Biochemist: Which surface does this nanobody cover on its target, a small CPxCG-related zinc finger protein from Halobacteriales?

The target is: MDCATCGGDTLLVSAPDLGAYLPGEPETVSVCRSCLSVAPAETEPTDDRTAVAALSTGLPDDPDTALALALFVTLCESLALYRSEIEVLVERIERAGVDPLSALDYLQEDPALDLALDVERRRHQLVQLLD

The starting binder is: QVQLVESGGGSVQAGGSLRLSCAASGVTLSNYITGWFRQAPGKQREFVAAIGSSLGRAYYADSVKGRFTITRDNAKNTMYLQMDSLKPEDTAVYYCNAKSGYTKGEYENYWGQGTQVTVSS

Here is the predicted structure of the unmutated complex.
């Protein structure tokens, strides 16, 4: 399954806890190996959730937090539309011990990834939006 | 050497107040997600409150929302928990915590030794 954002390869993982943030409340999501875009999937999962955490050393080892970060990156493309979802994800990520702004910077620097997100610009907008 | 030192614990009657402090050395608290956890005898350690590092947002467990306030004084490198309207259920050892999963690509998780809070009915 190709990523709709960048055309890269995707992982298909079980993520029922992320359903509230995505149309159709999916039990399975795709996660792009290159840009980390998260999208609903209607197929059964083919990949272990630990594979998401392994995509970058900038992602935490905990698969739930790694998936939350990937979704956070995805929703940050449309900050104004997803303010409330981003606020909930930020709390979840921070309570797991991860600073979401530092995580964005680290993911931007990872040569294994090619994020669609303009991290420098969005970092500034996130501080203003969530302040 | 990293140290987190809690103080301000003690005994109070239900409805009373206490203010806990966590003084840090060896780390700068504003670079960490910092917070308070508590553990009652025979129970699992549970989240009480936290402040994010770069965004500075405060978070609270539902059981303490509206009664507890977390703050951080960066100049003193000290974090505080103001506990008002205390209940016997708040009786626990309270632990200061500082954690980061992304400082130079490493996971850091520091804990204090704890301070006892006892609330009498």

Structural biologist: Helices toward the C-terminus and nearby loops. The binder's CDR2 lies against the target's E94, D99 and L101, while CDR3 reaches the loops around G58 and G97. Numbering is sequential along each chain, not an antibody scheme. All structures and binding effects here are computed, not measured.

Biochemist: True or false: the first mutation, L55F in CDR2, changes binding very little.

Structural biologist: False; predicted binding improves. The leucine touches the target's L101 and V127, whereas phenylalanine also reaches V90, L126 and L130. The larger ring probably fills this hydrophobic patch better. L55F carries forward.

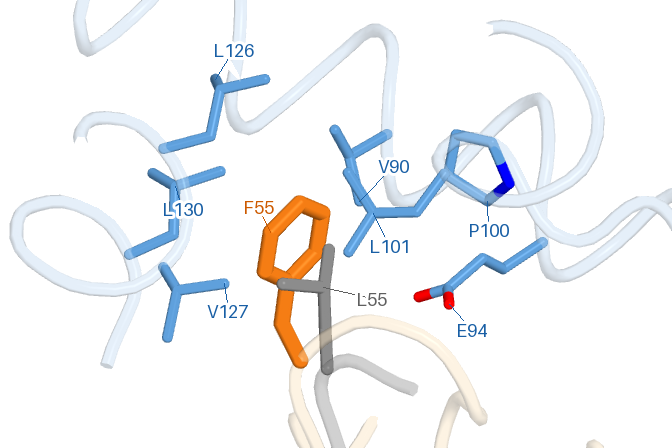
L55F by the target's V90, L101, L126, V127 and L130, with the old side chain gray, the new one orange and target residues blue. The close-ups each come from a single predicted structure, whose polar contacts are dashed; the text follows the consensus of the predictions, so the two can differ.

Biochemist: Against the best design so far, is S53L in CDR2 with T103F in CDR3 better, worse or a tie?

Structural biologist: Worse, by prediction. Binder L53 keeps a backbone hydrogen bond to the target's E94 and adds contact with D99. Phenylalanine, like threonine, rests on the target's L59, P60 and V98, but lacks the hydroxyl to bond with the G58 backbone. That may be the cost, though the mutations aren't separated.

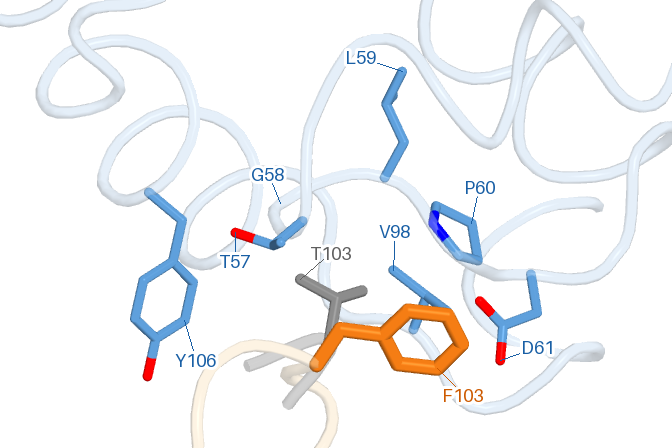
T103F by the target's G58, L59, P60 and V98.

Biochemist: Would S53L with Y102R in CDR3 compromise the binder's hold?

Structural biologist: Unlikely; the modelled hold tightens. Binder L53 again meets the target's D99. The tyrosine rests against the target's S102 and Y106, which arginine only grazes. Positive charge might suit this acidic target, but the contacts don't settle which mutation helps. Both join L55F in the best design so far.

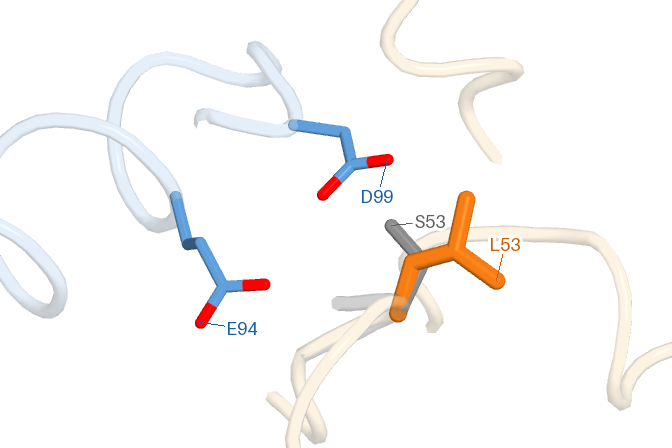
S53L by the target's E94 and D99.

Biochemist: Is G52R with F55L, both in CDR2, enhancing, neutral or detrimental?

Structural biologist: Strongly detrimental in the prediction, with no reliable binding arrangement. Binder G52 sits close to the target's E94, perhaps leaving no room for arginine, and the reversion removes the ring from the hydrophobic patch.

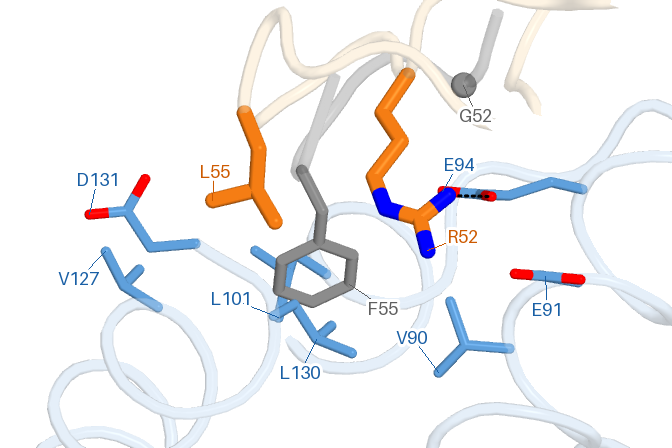
G52R and F55L by the target's V90, E94, L101 and V127.

Biochemist: Say we put R57Y into CDR2. Gain, loss or no real change?

Structural biologist: A predicted loss. Arginine forms a salt bridge with the target's E87 and a hydrogen bond to the L130 backbone. Tyrosine keeps the hydrogen bond and leans on L130, but gives up the charge pairing, which probably matters more.

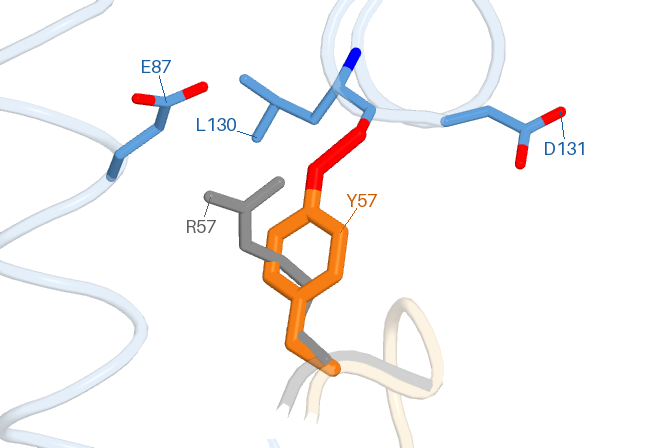
R57Y by the target's E87 and L130.

Biochemist: True or false: R102Q with Y107F, both in CDR3, makes little difference.

Structural biologist: False; computed binding deteriorates. Glutamine gains a hydrogen bond to the target's Y106, but binder residue 107, stripped of its hydroxyl, loses its bond to the target's G97 backbone. Either that or the lost positive charge could be responsible.

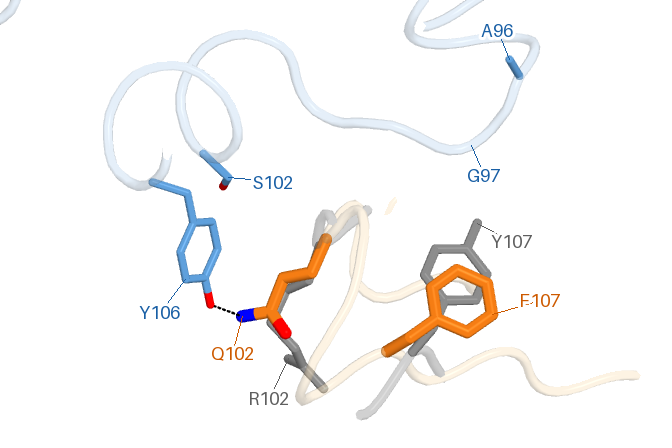
R102Q and Y107F by the target's G97, S102 and Y106.

Biochemist: How would you tag R57F: better, worse or tie?

Structural biologist: Worse, in the model. The ring touches the target's L130, but both the E87 salt bridge and the backbone hydrogen bond disappear. As with tyrosine, nonpolar contact seems a poor substitute for the charge.

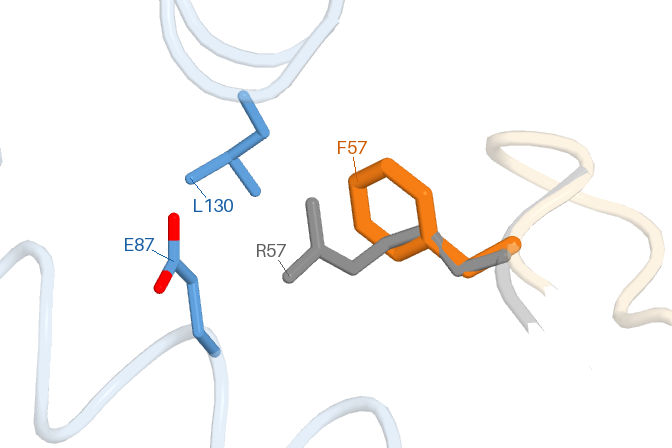
R57F by the target's E87 and L130.

Biochemist: Is G52S likely to loosen the hold?

Structural biologist: Yes, the prediction is weaker. Serine gains a hydrogen bond to the target's E94, which glycine merely brushes. However, binder Y59 loses contact with the target's R95, and binder Y107 its bond to G97. Even a small side chain may nudge its neighbours out of place.

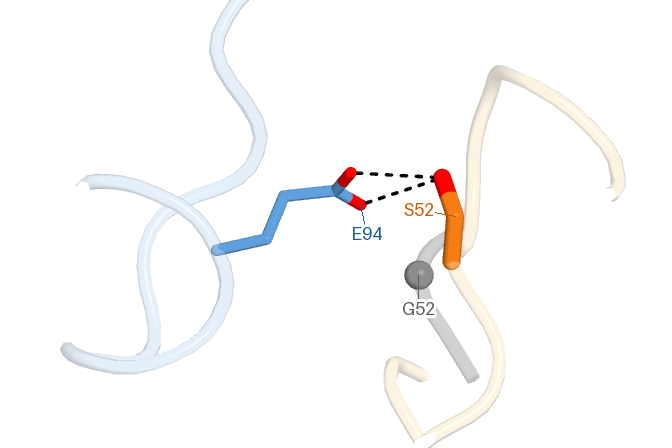
G52S by the target's E94.

Biochemist: Classify R57N with Y107S: enhancing, neutral or detrimental?

Structural biologist: Predicted to be strongly detrimental. Neither new residue keeps steady contact, so the bonds to the target's E87, L130 and G97 go. Both are polar, but probably too short to span the gaps.

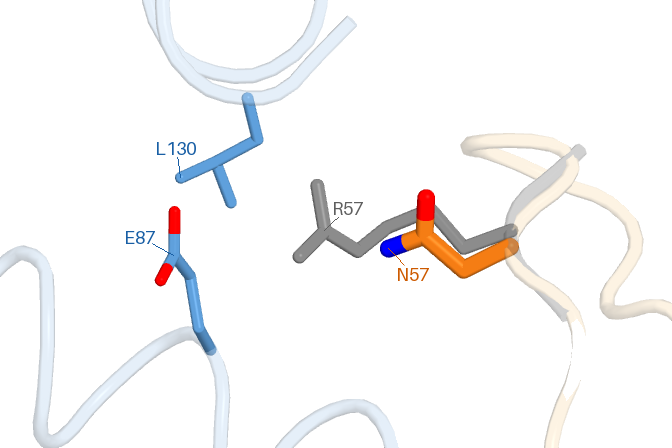
R57N by the target's E87 and L130.

Biochemist: Suppose we make F55R and Y59D in CDR2. Gain, loss or neither?

Structural biologist: A large predicted loss, with no credible docking. Binder Y59 normally lies along the target's E91, E94 and R95, hydrogen bonding to E94. Aspartate would face those glutamates with like charge, while arginine would bring charge into the hydrophobic patch. Either could be enough.

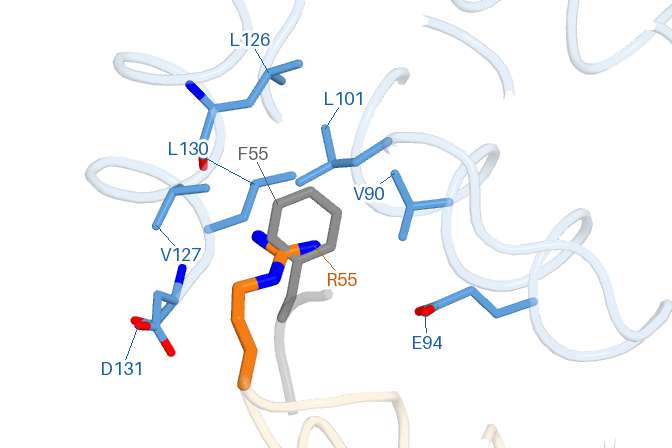
F55R, laid onto the earlier design's pose, by the target's V90, L101, V127 and L130.

Biochemist: True or false: G52R with R102F leaves binding much the same.

Structural biologist: False; predicted binding deteriorates sharply, and the binder's placement is uncertain. Crowding by the target's E94 is again plausible, although binder residue 102 also loses its charge. Arginine at 52 is never tried alone.

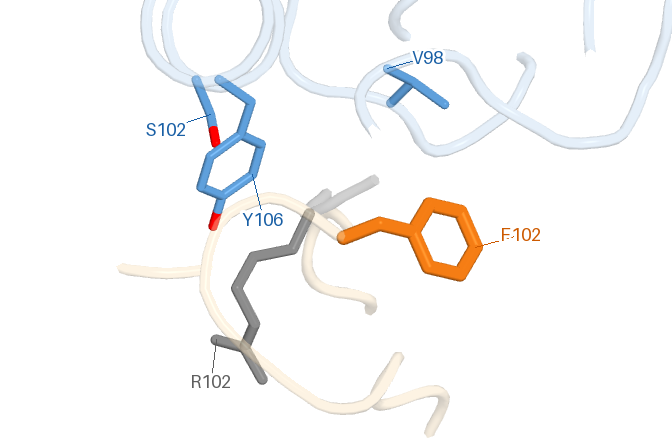
R102F, laid onto the earlier design's pose, by the target's V98, S102 and Y106.

Biochemist: Better, worse or tie for F55Y with R57Y?

Structural biologist: Far worse as modelled, without a dependable complex. R57Y alone already costs the salt bridge to the target's E87. The steeper fall suggests that a hydroxyl at binder position 55 fits poorly in the hydrophobic patch, at least in this pairing.

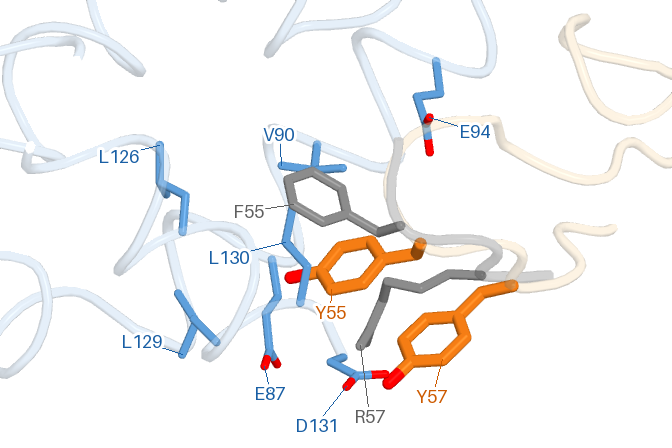
F55Y and R57Y by the target's E87, V90, L126 and L130.

Biochemist: Would R57H, together with G101K in CDR3, undermine the hold?

Structural biologist: Yes, severely, by prediction; no convincing arrangement emerges. Histidine is shorter than arginine and mostly neutral, so probably a poor partner for the target's E87. Lysine replaces a glycine whose backbone hydrogen bonds to that of the target's D99, where space may be tight.

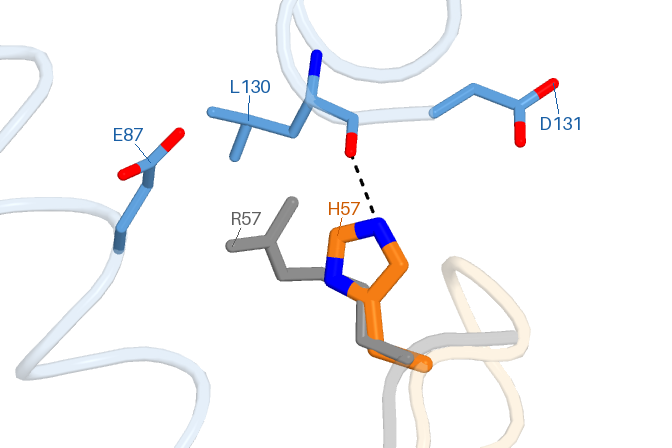
R57H by the target's E87, L130 and D131.

Biochemist: Does F55L with Y107A count as enhancing, neutral or detrimental?

Structural biologist: Strongly detrimental to computed affinity. Leucine still touches the target's V90, L101 and V127 but misses L126 and L130, and alanine cannot make tyrosine's bond to the G97 backbone. Both losses probably contribute.

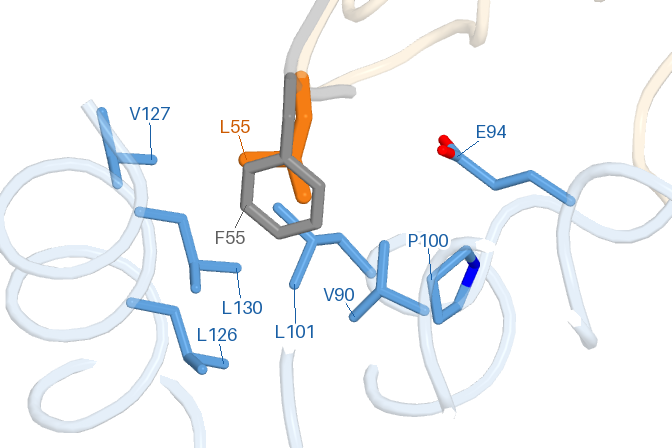
F55L by the target's V90, L101, L126, V127 and L130.

Biochemist: Say we introduce G101K alone. Gain, loss or no real change?

Structural biologist: A large predicted loss. The backbone bond to the target's D99 goes, and lysine finds no lasting partner. Binder T103 also loses its bond to the target's G58 and its contact with L59 and P60. Glycine apparently lets CDR3 lie close.

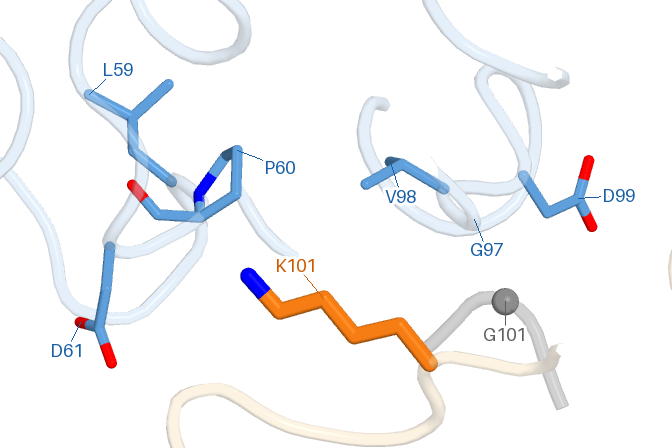
G101K by the target's L59, P60, V98 and D99.

Biochemist: True or false: S54D in CDR2 hardly affects binding.

Structural biologist: False; predicted binding deteriorates greatly. Serine hydrogen bonds to the target's D99. Aspartate still touches the target's L101 but sets a negative charge beside D99, and repulsion probably explains why the binder shifts. Binder K104 and Y107 lose their contacts with the target's Y106 and G97, respectively.

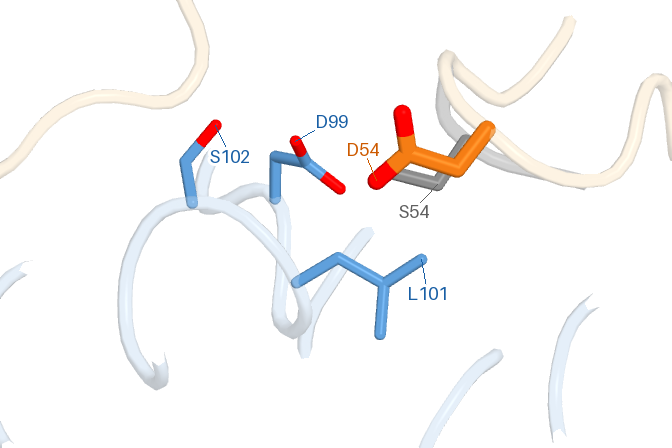
S54D by the target's D99, L101 and S102.

Biochemist: Which design comes out best overall?

Structural biologist: The one from the third step, carrying S53L, L55F and Y102R. It is predicted to bind far better than the start, with moderate confidence in the modelled interface.

Its sequence is: QVQLVESGGGSVQAGGSLRLSCAASGVTLSNYITGWFRQAPGKQREFVAAIGLSFGRAYYADSVKGRFTITRDNAKNTMYLQMDSLKPEDTAVYYCNAKSGRTKGEYENYWGQGTQVTVSS

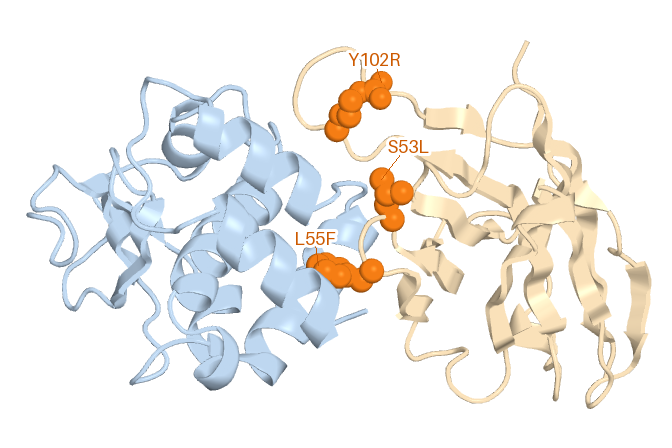
The final complex, with the target pale blue, the binder pale orange and side chains that differ from the start as orange spheres.

Biochemist: So what does this target want from a binder?

Structural biologist: The predictions favor phenylalanine at binder position 55 for the hydrophobic patch, arginine at 57 for the target's E87, and a small, neutral hydrogen-bond donor at 54 for D99. They favor glycine at binder positions 52 and 101, where the chains come close.

With evidence only from paired mutations, they also favor keeping binder L53 and R102, Y59 along the target's helix, and the hydroxyls of T103 and Y107 for the target's loop backbones. They argue against negative charge beside the target's acidic residues, polar groups in the hydrophobic patch, and trading the salt bridge for an aromatic ring.